A glutamine on one helix of the target, a Myb-like domain-containing protein, sat amid the binding site, between a tyrosine and methionine patch and the charged end of the chain. The binder was a nanobody, numbered here sequentially along its chain, as is the target. Every structure, and every verdict on whether binding rose, fell or held, came from computation rather than measurement.

Target sequence: MKCKSGFSKENLETYEVDGIKYRKSNHRMIYNPEFHENHGKKWSEEDKAYLVQMRPAMKWADLSLALGRTHDVCADKYYELKKQGKLEYYKNLEA

Starting nanobody: QVQLQESGGGLVQAGGSLRLSCAASGNTSSIKNMGWYRQAPGKEREFVAAISRSGNAKYADSVKGRFTISRDNAKNTVYLQMNSLKPEDTAVYYCASAPDVYWGQGTQVTVSS

The predicted pose of the binder on its target:
Amino acid sequence: MKCKSGFSKENLETYEVDGIKYRKSNHRMIYNPEFHENHGKKWSEEDKAYLVQMRPAMKWADLSLALGRTHDVCADKYYELKKQGKLEYYKNLEA
Amino acid sequence: QVQLQESGGGLVQAGGSLRLSCAASGNTSSIKNMGWYRQAPGKEREFVAAISRSGNAKYADSVKGRFTISRDNAKNTVYLQMNSLKPEDTAVYYCASAPDVYWGQGTQVTVSS
């Protein structure tokens, strides 16, 4: 398993379970257009609210599938909103 | 201070349908999203569907096209219409609220072949 520390992780190896590929270093699903339909799209206010409101009840893997974005993208967005002090705003947003 | 009560579970043959209900009581104004989760024996609980107060729904891929979540805000009740049921859908189904998380007690759904 090759995982570089620091600013980014590089996924050098993958494995499959039931035809779905995962990264060996962190066991997260590799980008797959069947599951990640919103890949590359801007985050709507609705999806940011969903992410923040549902995070206490949902595992990252489930949020990833519900939002149609990889685990890494969802987690990065959540942390970005937290760093910006926006968690309370989206927690209460009616969307 | 939010209580959730599921109902509508039962035994149904493969290909059949069931409709689950989740009635919320207590401080329901704090609920922004409600969702359904399920847990089969020996497996982790997994997301099934969720619906926002505005009616925006999201689904797990495994149920998309077969299950429909809806809500009646006047009754503080969320429904899960489950069609084309498969034995793999057999589980205890739980309702949960968010972002302040409360769980119901669960309702058993058993799909026989």

That glutamine, Q53, met the binder's K32 and N33 from CDR1 and P99 from CDR3. CDR2 reached the target's E46, D47, Y50 and terminal E94 and A95, while framework residues lay against its M58, K59 and D62. Each design was compared with the best so far, the working design.

## Design 1

With A50→W/P99→T, the binder was predicted to bind far less tightly, and no reliable pose emerged. Its A50, in CDR2, had only grazed the target's Y50 and M54, while P99 had packed against Q53 and K91. Tryptophan may have been too large for the gap, and threonine may have loosened a loop that proline held rigid.

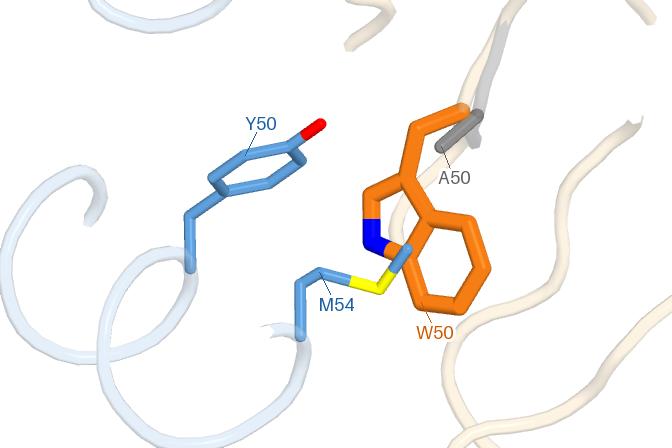
A50→W laid onto the earlier pose near target Y50 and M54, with the old side chain gray, the new one orange and target residues blue. Only one of the repeated predictions is pictured each time, with dashes for its possible hydrogen bonds; the text goes by what most predictions agree on, which may be fewer bonds.

## Design 2

N33→M/S52→T came out weaker than the working design in the prediction. The binder's N33 had hydrogen-bonded to target Q53 and rested on M54, and its S52 had hydrogen-bonded to the A95 backbone. The variant could not be placed with confidence. Methionine is a poor hydrogen-bond partner, and threonine's extra methyl might have misaligned the hydroxyl.

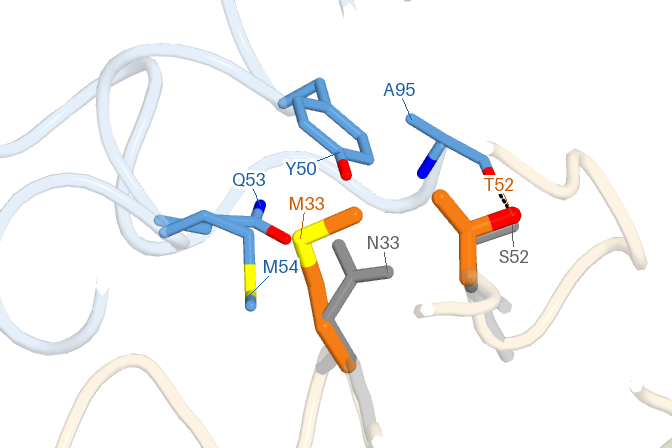
N33→M/S52→T with target Y50, Q53, M54 and A95.

## Design 3

For the K32→H/P99→Y variant, computed binding fell far below that of the working design. The binder's K32 had lain along target Q53 and N92 and formed a salt bridge with E94. Histidine, shorter and mostly neutral, would struggle to replace it, and tyrosine put a bulky ring where P99 had fitted. With no dependable pose, both explanations remained conjecture.

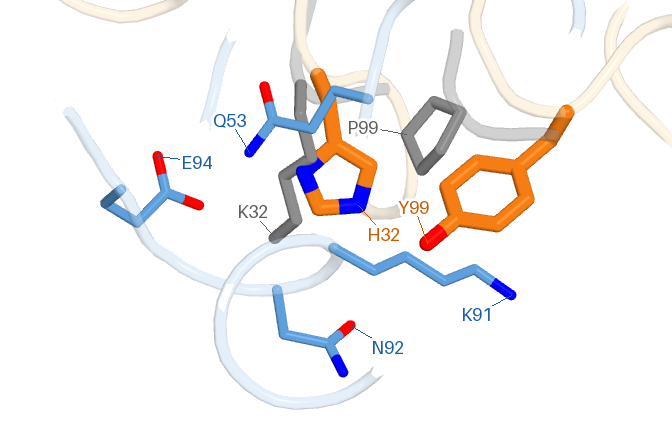
K32→H/P99→Y laid onto the earlier pose beside target Q53, K91, N92 and E94.

## Design 4

The modelled interface of S52→L/D100→Y was worse than the working design's, and its geometry was uncertain. Leucine removed the binder hydroxyl that had bonded to the target's A95 backbone, and tyrosine removed the CDR3 charge that had paired with target K91. Either loss could have mattered.

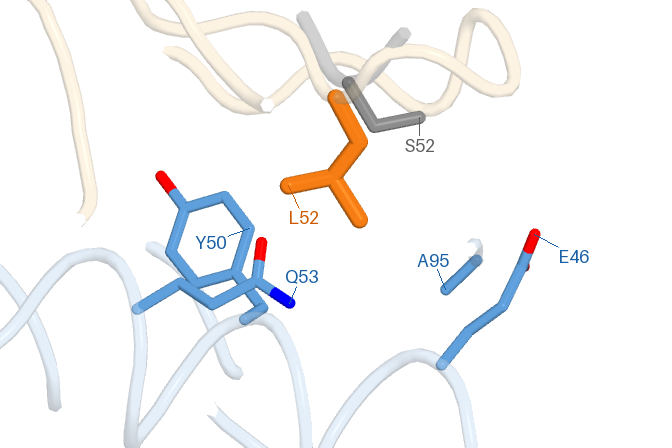
S52→L among target E46, Y50, Q53 and A95.

## Design 5

The predicted affinity of A50→M/A98→V trailed that of the working design. Both binder alanines had been at the edge of contact, A50 with target Y50 and M54, and A98, in CDR3, with Q53 and M54. Larger hydrophobic side chains gave no convincing complex, suggesting that at least one of these gaps offered little usable room.

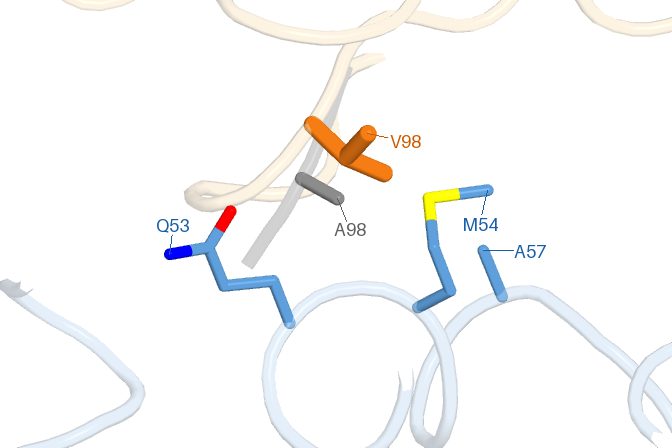
A98→V near target Q53, M54 and A57.

## Design 6

N33→L/N56→D hurt binding in the calculation and left the pose unresolved. Leucine could not reproduce the hydrogen bond from binder N33 to target Q53. In CDR2, N56 had hydrogen-bonded to the target's E46 and A95 backbone, and aspartate would exchange its amide donor for a negative charge, plausibly unwelcome beside a glutamate.

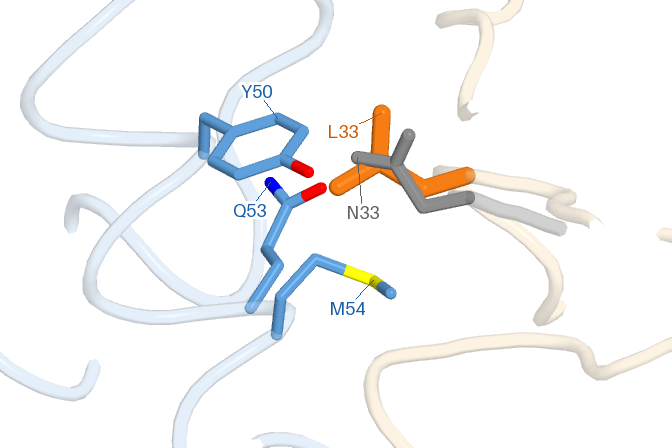
N33→L beside target Y50, Q53 and M54.

## Design 7

With S54→V, the binder was predicted to hold the target more tightly. This CDR2 serine had touched target A95 and hydrogen-bonded to its backbone. Valine gave up the bond but packed against both E94 and A95, so nonpolar contact with the chain end seemed to be worth more than a probably exposed hydrogen bond. This became the working design.

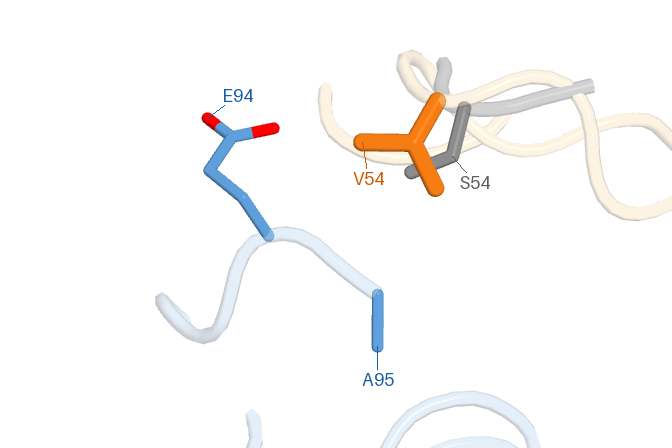
S54→V against target E94 and A95.

## Design 8

Set against the new working design, K58→Y/P99→Y was computed to be much weaker. The binder's K58, in CDR2, had formed a salt bridge with target D47 and packed on Y50, A66 and L67. Tyrosine removed that charge, but P99 was also replaced, and without a trustworthy pose the two effects could not be separated.

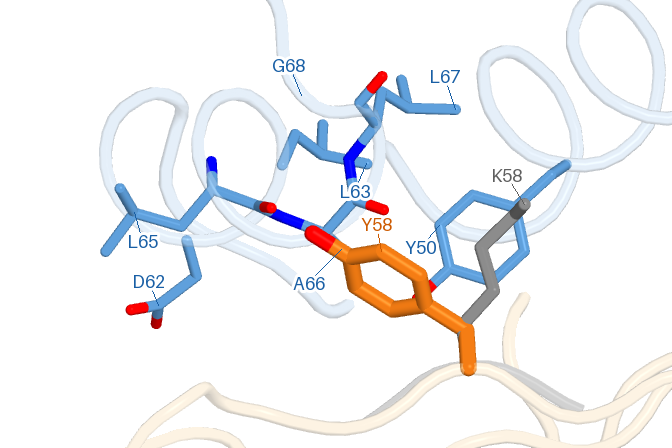
K58→Y laid onto the earlier pose near target Y50, D62, L63, L65, A66, L67 and G68.

## Design 9

For R53→A/P99→L, predicted binding was far weaker than the working design's, with no well-defined complex. Alanine erased the salt bridge from the binder's CDR2 residue R53 to target E94. Leucine kept position 99 nonpolar, but lacked the ring that constrains the backbone and may have fitted poorly against target Q53 and K91.

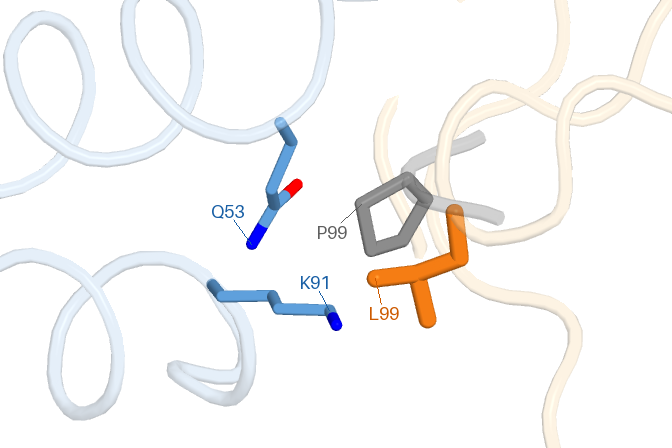
P99→L laid onto the earlier pose beside target Q53 and K91.

## Design 10

K32→E/A98→S gave a far worse computed interface and no credible binding arrangement. Glutamate reversed the binder charge that had paired with target E94, probably turning attraction into repulsion. Serine added a hydroxyl near the target's Q53 and M54. The reversal looked the likelier cause, though it was never tested alone.

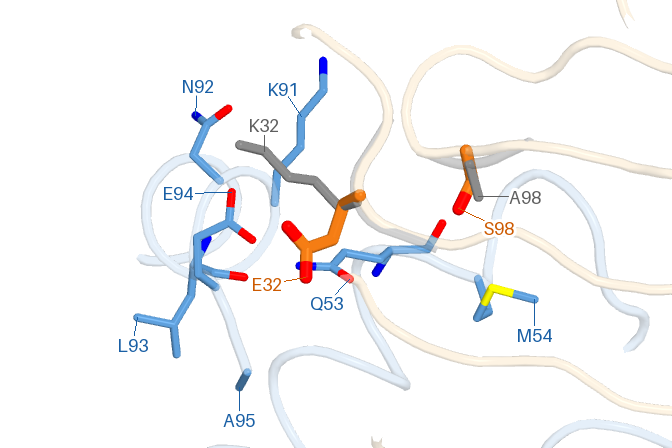
K32→E/A98→S laid onto the earlier pose near target Q53, M54, K91, N92, L93, E94 and A95.

## Design 11

The affinity expected of V101→I fell short of the working design's. At this CDR3 position, isoleucine packed against target P56 and A57 just as valine had. The contacts did not explain the loss, although the added carbon may have been awkward on a surface valine already covered.

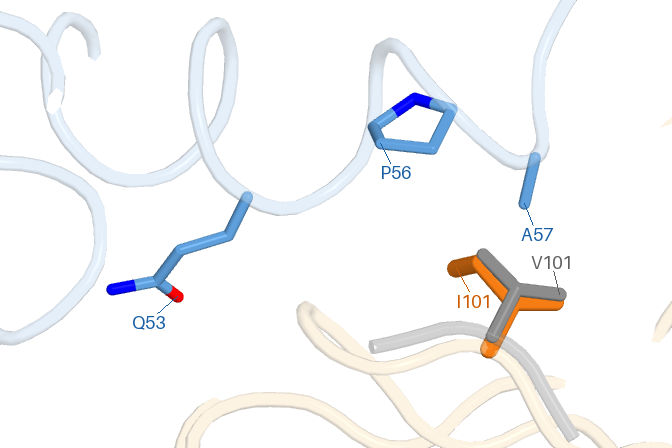
V101→I with target Q53, P56 and A57.

## Design 12

R53→K/N56→W hurt predicted binding badly. The binder's new lysine kept the salt bridge to target E94. Tryptophan packed on E46 but lost the hydrogen bond that N56 had made to the A95 backbone, and binder K58 lost touch with target L67. The large ring seemed the more disruptive mutation, perhaps shifting CDR2.

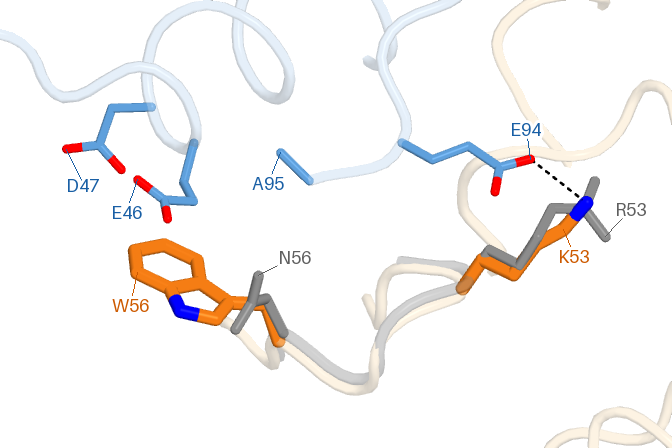
R53→K/N56→W with target E46, D47, E94 and A95.

## Design 13

With K32→S/N33→Y, the binder appeared in the model to bind less tightly. Its serine hydrogen-bonded to target Q53 but gave up lysine's packing and the E94 salt bridge. Its tyrosine packed against target Y50, Q53 and M54 without asparagine's hydrogen bond. The broader aromatic contact apparently did not repay those losses.

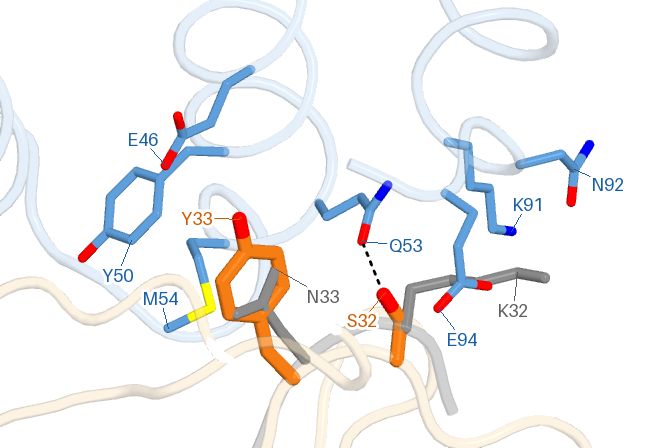
K32→S/N33→Y among target E46, Y50, Q53, M54, K91, N92 and E94.

## Design 14

N33→E was predicted to be far weaker than the working design, and could not be positioned reliably. Here a single mutation was responsible. The binder's neutral amide had bonded to target Q53 and lain on M54. Glutamate probably suffered from partly burying a negative charge there, on a face that also carried the acidic E46 and E94.

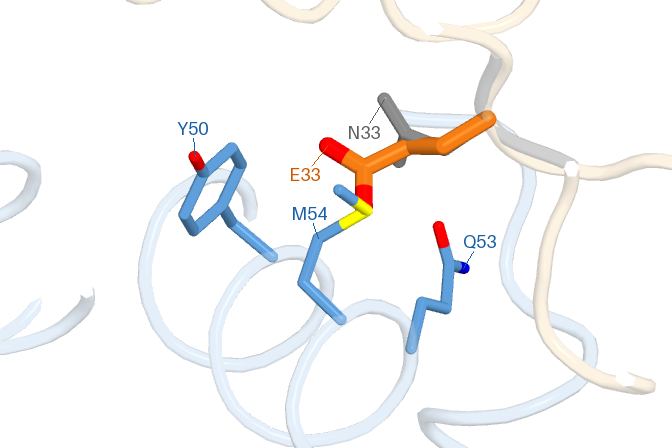
N33→E laid onto the earlier pose near target Y50, Q53 and M54.

## Design 15

For R53→P/P99→L, computed binding was again far below the working design's, and the pose was indeterminate. Proline removed the binder's salt bridge to target E94 and may have distorted CDR2, while leucine altered the packing on Q53 and K91. Every replacement of P99 had accompanied a large predicted loss, though always alongside another mutation.

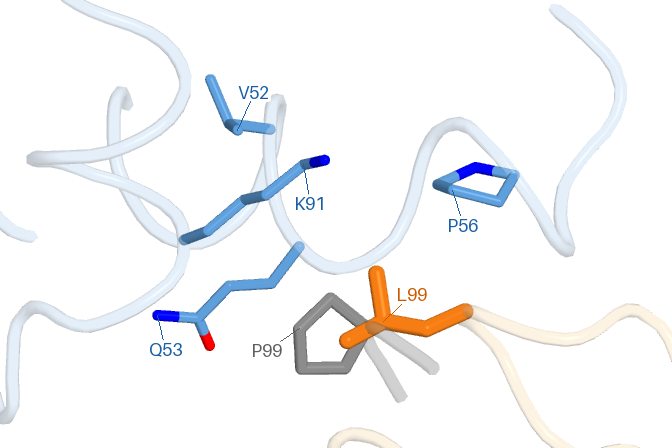
P99→L with target V52, Q53, P56 and K91.

## Design 16

The modelled interface of R53→S/K58→R improved on the working design's. The binder's S53 hydrogen-bonded to target E94, so a salt bridge from this position was dispensable. Its R58 bridged both E46 and D47, as a broad guanidinium group can, and kept the packing on Y50 while leaving A66 and L67. Framework Y37 also gained contact with target A57. Neither mutation could be credited alone, and both were carried forward.

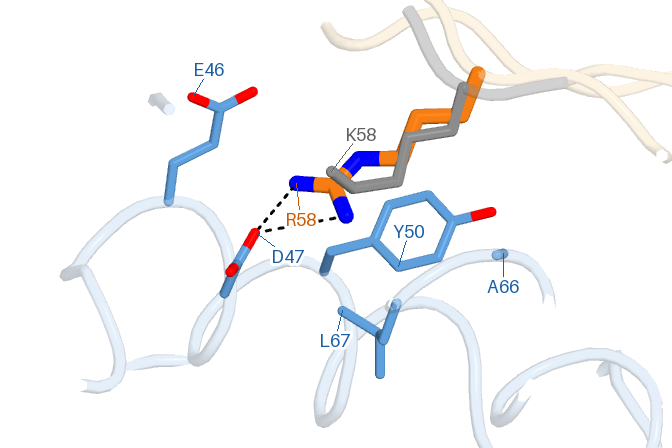
K58→R with target E46, D47, Y50, A66 and L67.

## Design 17

The predicted affinity of N33→R/R58→S exceeded that of the working design. The binder's R33 kept the hydrogen bond to target Q53 and the packing on M54, and added packing on Y50. Arginine offered a long stem and a hydrogen-bond donor without the negative charge of glutamate, which may explain its fit.

The binder's S58 surrendered both salt bridges but hydrogen-bonded to target Y50 and still packed on it. Framework F47 gained contact with target M54, while binder V54 lost its contact with E94. The small serine may have let the binder settle closer to the helix, but the gain belonged to the pair, and both were kept.

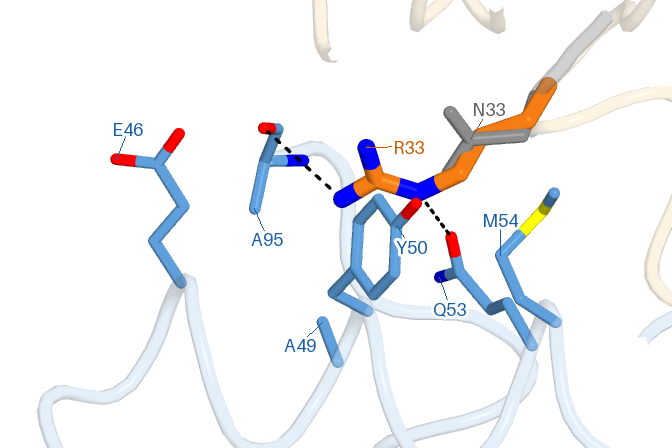
N33→R among target E46, A49, Y50, Q53, M54 and A95.

## The best design and what the target favored

Design 17 was the best overall, carrying N33→R/R53→S/S54→V/K58→S relative to the start. It was predicted to bind far better than the starting nanobody, with a confidently modelled interface.

Final sequence: QVQLQESGGGLVQAGGSLRLSCAASGNTSSIKRMGWYRQAPGKEREFVAAISSVGNASYADSVKGRFTISRDNAKNTVYLQMNSLKPEDTAVYYCASAPDVYWGQGTQVTVSS

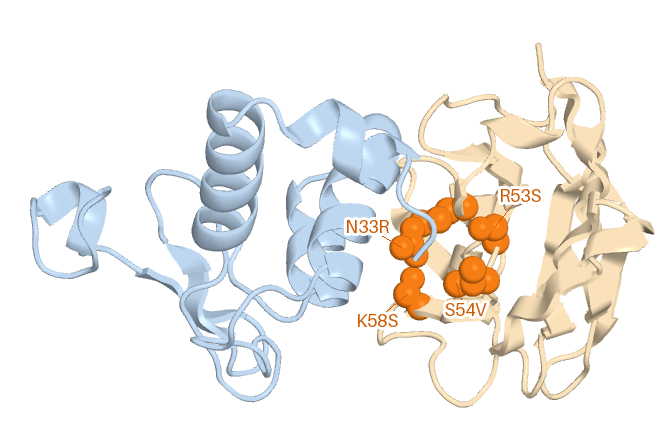
The final complex, with the target pale blue, the binder pale orange and side chains that differ from the start as orange spheres.

The predictions favored a binder that covered the target's Y50, Q53 and M54 with both packing and hydrogen bonds, here through arginine at 33 and serine at 58. At the target's chain end they favored lysine at binder 32 and a polar partner at 53 for E94, valine at 54 against A95, and asparagine at 56 bonding to E46 and the A95 backbone. In CDR3, the best design retained P99 against Q53 and K91, D100 paired with K91, and V101 on P56 and A57. Its framework Y37 and F47 covered target M58, and E44 paired with K59.

The clearest things to avoid, on these predictions, were glutamate at binder 33 and isoleucine at 101, each tested alone. Paired mutations also argued against replacing P99, K32 or S52, enlarging A50 or A98, or putting an acid or a large ring at 56. Salt bridges from 53 and 58 could be traded for well-placed hydrogen bonds, whereas added bulk without a polar partner seldom helped.